# Fitting a minibinder to an Hpt domain, mutation by mutation

How do you grip a surface with so little to hold? This site on an Hpt domain-containing protein from Brevundimonas centres on a glycine-rich stretch of helix, bordered by arginines, histidines, aspartates and a nonpolar patch. A binder has to cover the middle while satisfying very different chemistry around the edges.

Target sequence: MSGIPEALRARFVERCRADLETLEGRPDQGVLHRLAHGLSGAGGTFGHPEISGAAGRIDDVLADGGEPEPGDLDALADALRAVIRSAG

Starting minibinder, 94 residues: DEDEEEEEEEEEEELAEWAEFFLRNWGNFAERAKRSKNSLSREARLAEFAWVAEVFEETKRHLRSAFGAESARARELIARLDRVIREIADIAFA

Every structure and binding effect here comes from computation rather than measurement. Each design mutates the best binder so far, the incumbent, and is compared with it.

## Design 1: E48Q

Does E48Q strengthen or weaken the complex?

Prediction: It weakens it greatly.

On the binder's second helix, E48 forms salt bridges with target R15 and R34 and rests against target G38. Glutamine still reaches G38 and hydrogen-bonds to R15, but cannot form an ion pair. Since the side chains are almost the same shape, the missing charge is the likely cause.

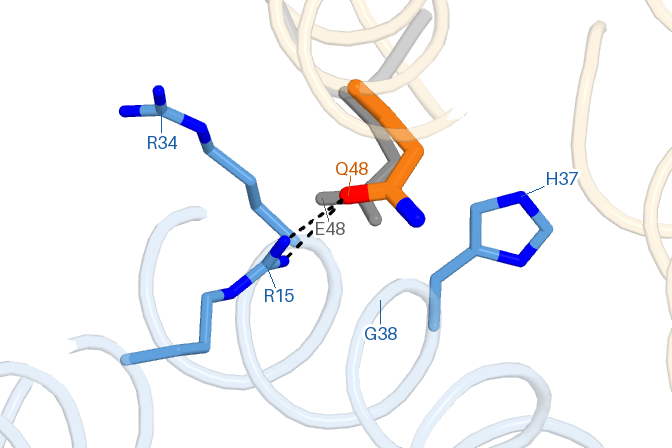
E48Q near target R15, R34 and G38, with the old side chain gray, the new one orange and target residues blue. Here and below, any dashes link polar atoms that lie close in one sampled model; the text goes by what most predictions agree on, which may be fewer bonds.

## Design 2: H62M

Up, down or flat: where does H62M take binding?

Prediction: Down.

Farther along the second helix, H62 lies against target P5. Methionine keeps that contact and adds target L8. Elsewhere, binder S36 and W51 gain packing, but binder F21 and W26 lose some on the glycine-rich stretch, which may outweigh the gains.

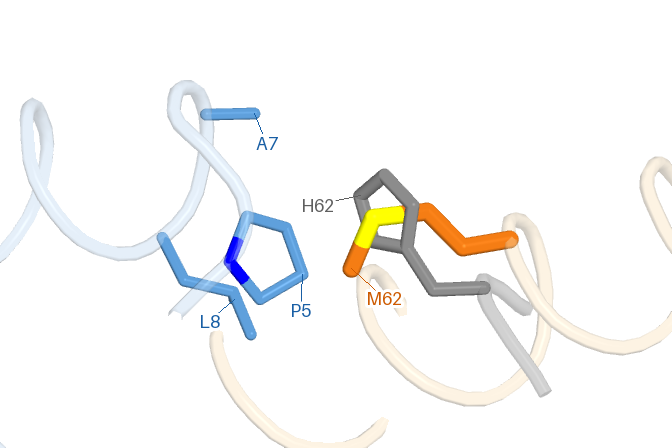
H62M beside target P5, A7 and L8.

## Design 3: L40F

After L40F, how does the binder compare with the incumbent?

Prediction: It binds worse.

L40, in the loop after the binder's first helix, nestles against target H33, R34 and H37. Phenylalanine meets the same residues, while binder S36 and S39 lose their hydrogen bonds to target D59 and A63. The bulkier ring may fit this corner less comfortably.

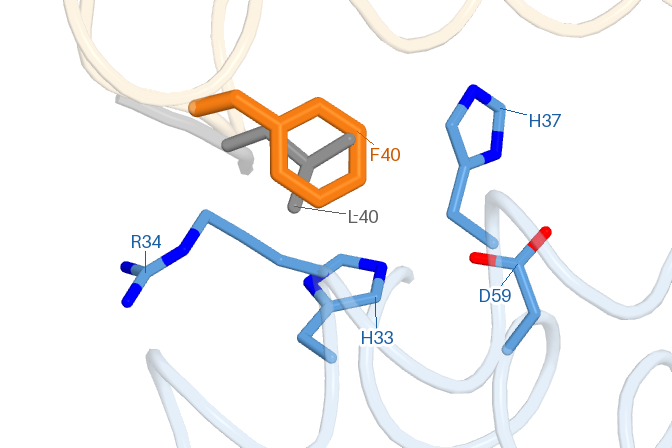
L40F among target H33, R34, H37 and D59.

## Design 4: E48G

Should we expect E48G to boost binding?

Prediction: No, expect a steep decline.

The salt bridges to target R15 and R34 vanish, and glycine makes no lasting contact in their place. It may also loosen the helix, but lost charge is the explanation it shares with E48Q.

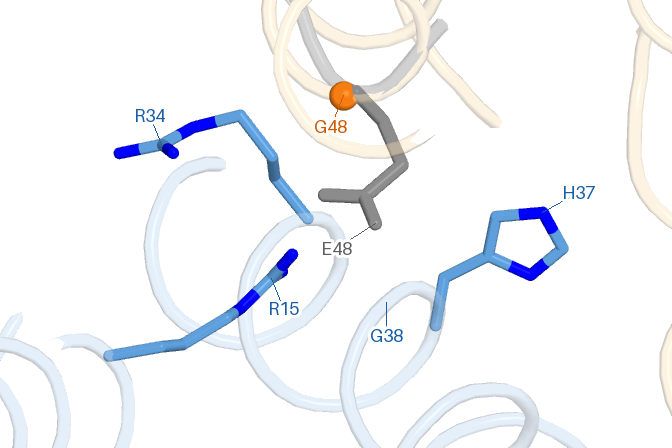
E48G facing target R15, R34 and G38.

## Design 5: L40N/A47E

Is the complex stronger or weaker with L40N/A47E?

Prediction: Weaker.

Asparagine in the loop retains target R34 but lets go of H33 and H37, and binder S36 and S39 lose their hydrogen bonds. On the second helix, A47 only grazes target R34, and glutamate finds no stable partner. Reduced loop packing is a plausible cause, though the mutations are not separated.

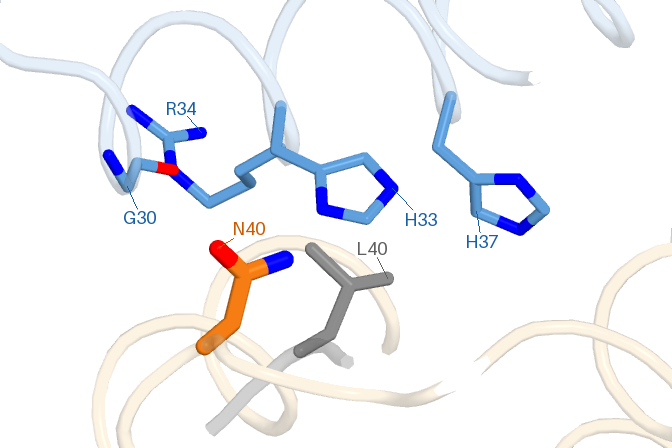
L40N near target H33, R34 and H37.

## Design 6: F22L/F29W

Does binding go up, go down or stay flat with F22L/F29W?

Prediction: Down, sharply.

Both phenylalanines belong to the first helix, where F22 touches target T45 and F29 covers target H37 and G41. One position shrinks and the other grows. The variant cannot be placed reliably on the target, so contacts cannot tell us which change does the harm.

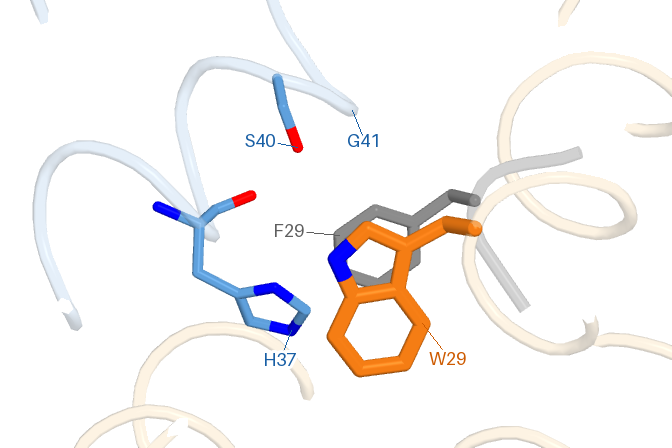
F29W laid onto the incumbent's pose, near target H37, S40 and G41.

## Design 7: R32K

How does R32K measure up against the incumbent?

Prediction: It binds comparably.

From the first helix, R32 touches target S40, hydrogen-bonds to the backbone of target G56 and pairs with target D60. Lysine keeps only the salt bridge. The hydrogen bonds from binder S36 and S39 also disappear, so their loss alone probably does not explain the earlier declines. A tie leaves the incumbent in place.

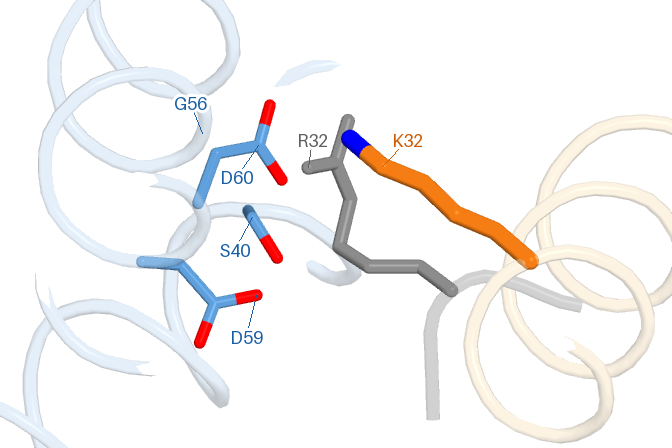
R32K with target S40, G56, D59 and D60.

## Design 8: A33L

Is A33L likely to improve binding?

Prediction: No, expect a large drop.

A33, on the first helix, just brushes target H37. Leucine presses against that histidine, while binder S36 and S39 lose their hold on target D59 and A63. The larger side chain may act as a wedge where there is little room.

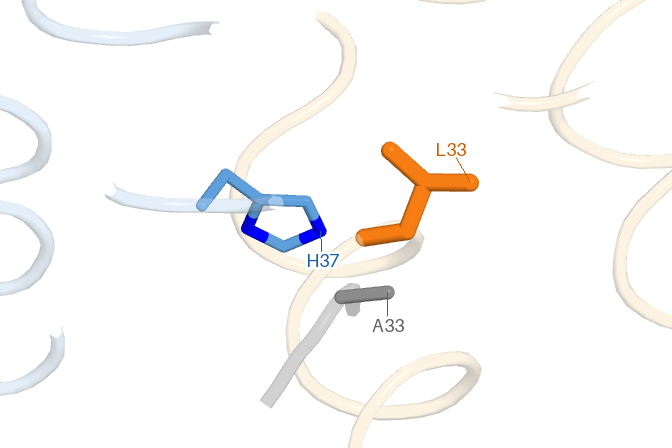
A33L next to target H37.

## Design 9: F29A

Does F29A tighten or loosen the complex?

Prediction: It does neither.

Removing the ring gives up packing on target H37 and leaves only a glancing contact with target G41. Binder W51 picks up target F12, which might compensate, while binder S39 leaves target A63. Despite its central location, the ring seems dispensable. The incumbent keeps it, since nothing is gained.

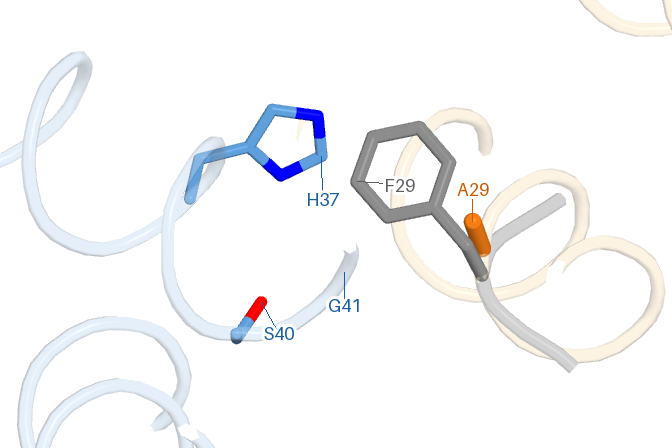
F29A over target H37, S40 and G41.

## Design 10: L15M

Up, down or flat: what does L15M do to binding?

Prediction: Flat.

Leucine and methionine both merely skim target G3 from the first helix. Exchanging similar nonpolar side chains at the fringe of the interface apparently matters little.

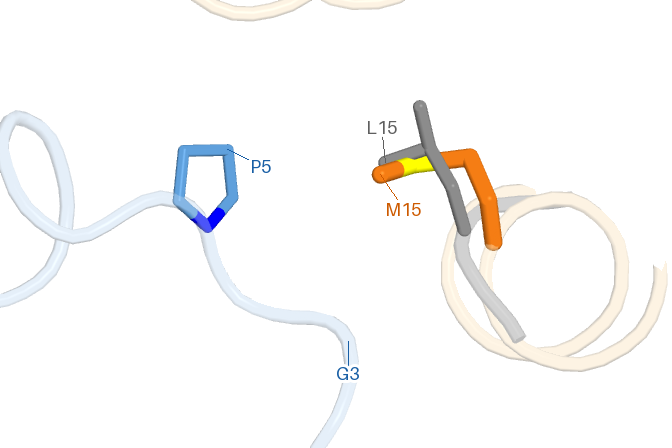
L15M near target G3 and P5.

## Design 11: R32H

Following R32H, where does the binder stand relative to the incumbent?

Prediction: It binds about as well.

Histidine trades arginine's contacts, including the salt bridge to target D60, for a hydrogen bond to target D59. Position 32 thus seems to accept several polar solutions. Binder E48 also loses its bridge to target R34, suggesting that its pairing with target R15 can suffice.

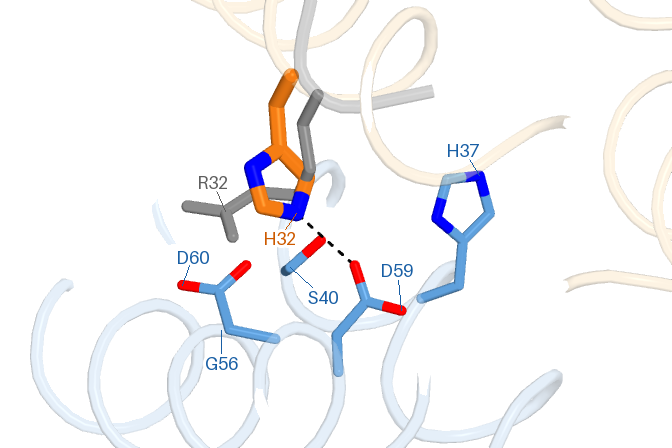
R32H among target S40, G56, D59 and D60.

## Design 12: W18I/W51D

Should we expect a boost from W18I/W51D?

Prediction: No, expect a severe decline.

On the first helix, W18 spreads across target M1, G3, I4, P5 and L8. On the second, W51 lies against target R11, R15 and A42. Aspartate might seem a good partner for arginines, but neither replacement offers tryptophan's broad face. No dependable bound arrangement emerges, so lost packing is only an inference, and either mutation could be responsible.

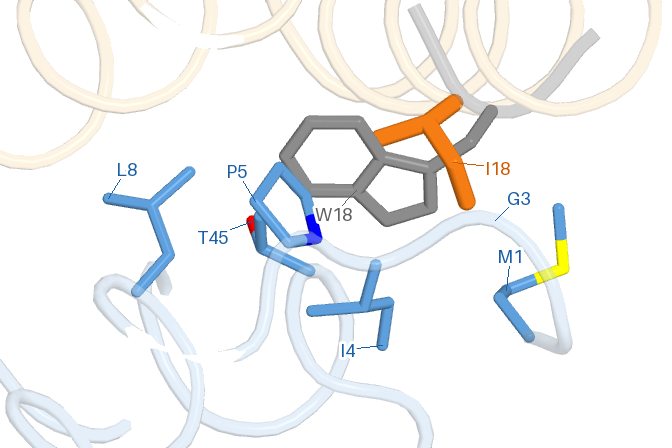
W18I laid onto the incumbent's pose, near target M1, G3, I4, P5 and L8.

## Design 13: N25V/F29Y

Does N25V/F29Y strengthen or weaken the complex?

Prediction: It weakens it considerably.

On the first helix, valine keeps asparagine's contact with target T45 and adds target G41. A turn away, tyrosine retains target H37 but leaves G41. Binder W18, S36 and S39 also lose contacts. With alanine tolerated and both enlarged rings appearing in poor variants, crowding at position 29 is plausible, but neither enlargement is tested alone.

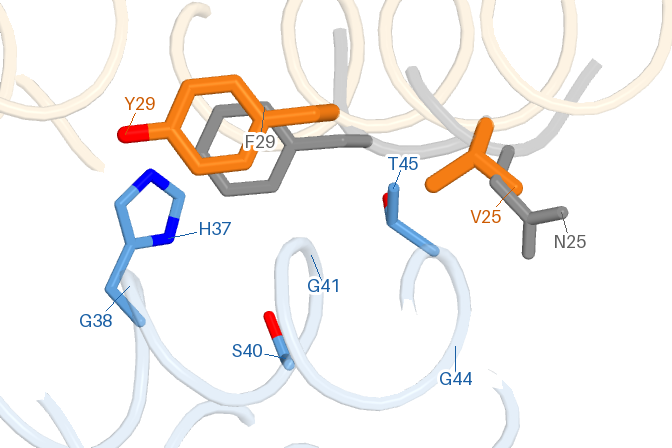
N25V/F29Y along target H37, G41, G44 and T45.

## Design 14: A33S

Is binding up, down or flat after A33S?

Prediction: Up.

Where alanine hardly reaches target H37, serine forms a hydrogen bond with it. Binder R32 also settles against that histidine, and binder N25 against target G44. Set beside A33L, this suggests the spot suits a small polar group that engages the ring without crowding it. A33S is carried forward in the new incumbent.

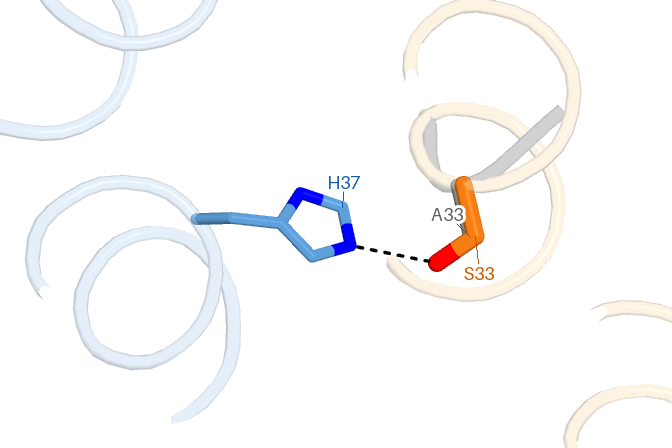
A33S next to target H37.

## Design 15: E14A/N25W

With E14A/N25W, how does the binder compare with the incumbent?

Prediction: It binds better.

N25 touches target G44 and T45. Tryptophan keeps both, extends to target S52 and hydrogen-bonds to the backbone of G44. Glycine leaves the backbone accessible, which suits a flat ring carrying an NH donor.

Earlier in the first helix, position 14 only brushes target S2 and G3 before and after, though neighbouring binder L15 gains target P5. The contacts point toward tryptophan, but the pair shares the credit. Both mutations join A33S in the incumbent.

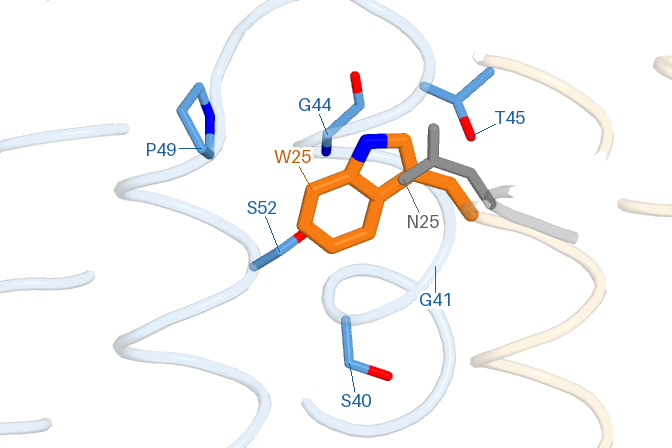
N25W with target G44, T45 and S52.

## Design 16: S39T/E48D

Is S39T/E48D likely to boost binding?

Prediction: No, expect a major decline.

At the end of the first helix, threonine still touches target A63 but loses serine's hydrogen bond to its backbone. Aspartate keeps the salt bridge to target R15 while losing target R34 and G38. Its shorter reach may be the problem, although threonine could contribute.

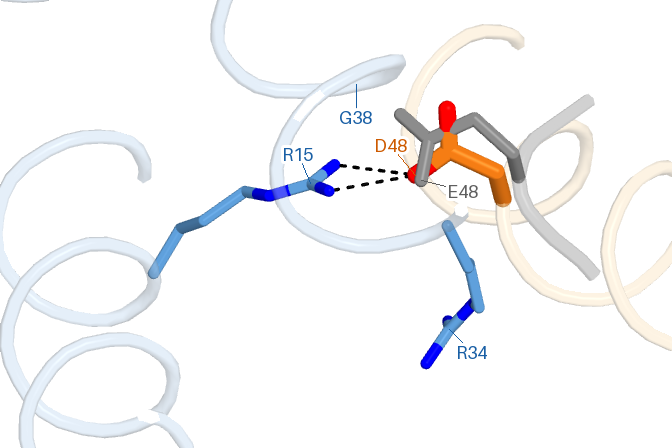
E48D facing target R15, R34 and G38.

## Design 17: R35T/E54K

Does R35T/E54K make the complex stronger or weaker?

Prediction: Weaker.

On the first helix, threonine gives up R35's salt bridge to target D60 and scarcely reaches target A63. On the second, E54 has only a marginal contact with target R11 in this incumbent, and lysine brings a positive charge right against it. Lost attraction and added repulsion may both contribute.

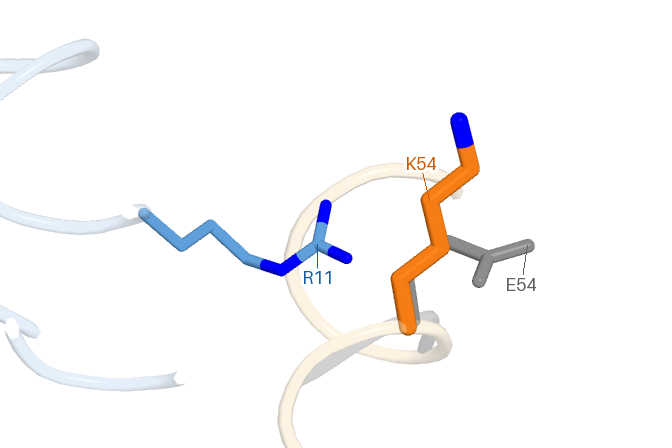
E54K beside target R11.

## Design 18: F21W/A47P

Up, down or flat: how does F21W/A47P affect binding?

Prediction: Far down.

Position 21, on the first helix, switches from target M1 to target G44 and T45, and binder W18, W25 and W26 each lose some packing. Binder W51 gains some, but binder R61 nears the like-charged target R11. Proline, like alanine, only grazes target R34, and it tends to disrupt helices. Aromatic crowding or a distorted second helix could explain the drop.

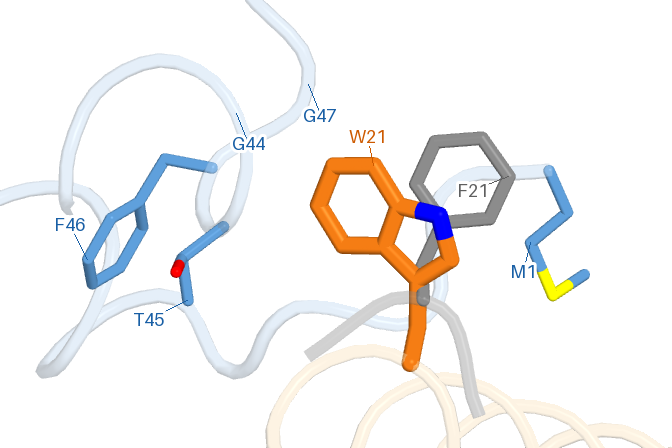
F21W near target M1, G44 and T45.

## Design 19: A47Q

After A47Q, how does binding compare with the incumbent's?

Prediction: It is comparable.

Glutamine turns alanine's faint touch on target R34 into packing and a hydrogen bond. The contacts do not explain why no benefit follows; perhaps ordering a flexible side chain offsets the gain. The mutation is not kept.

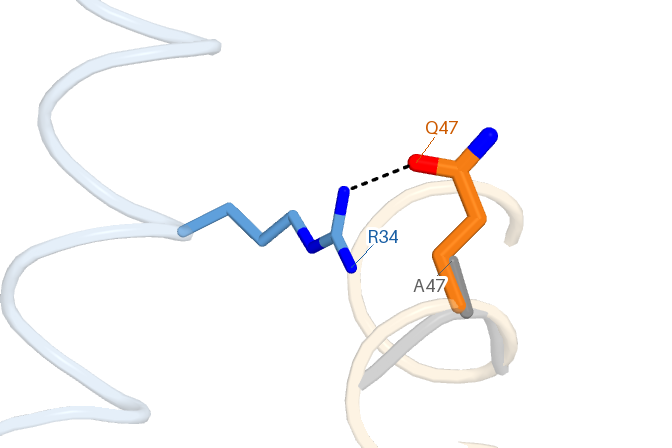
A47Q beside target R34.

## What this target wants

The best design overall is design 15, which carries E14A/N25W/A33S. It has a confidently modelled interface and is predicted to bind far better than the start.

Final sequence: DEDEEEEEEEEEEALAEWAEFFLRWWGNFAERSKRSKNSLSREARLAEFAWVAEVFEETKRHLRSAFGAESARARELIARLDRVIREIADIAFA

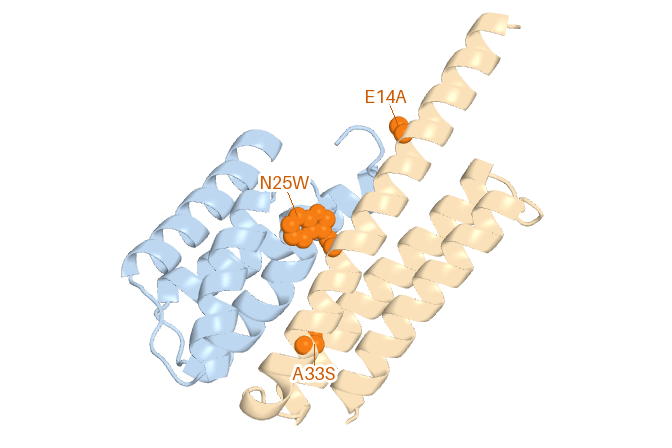
The final complex, with the target pale blue, the binder pale orange and the side chains changed by E14A/N25W/A33S as orange spheres.

The predictions favor glutamate at binder position 48, with the charge and reach to meet target R15 and its neighbours, and a small hydrogen-bonding serine at 33, facing target H37. They also favor broad aromatic coverage: binder W18 on the target's N-terminal patch, W25 and W26 over the glycine-rich stretch, and W51 against the arginines. That evidence comes from paired mutations or, for W26, contacts alone. Leucine at 40 and histidine at 62 are preferred to the alternatives tried.

Binder positions 15, 29, 32 and 47 each tolerate some change. The predictions argue against bulk at 33 and a neutral residue at 48. More tentatively, they discourage larger rings at 21 or 29, proline at 47, removing arginine at 35 and placing positive charge beside target R11.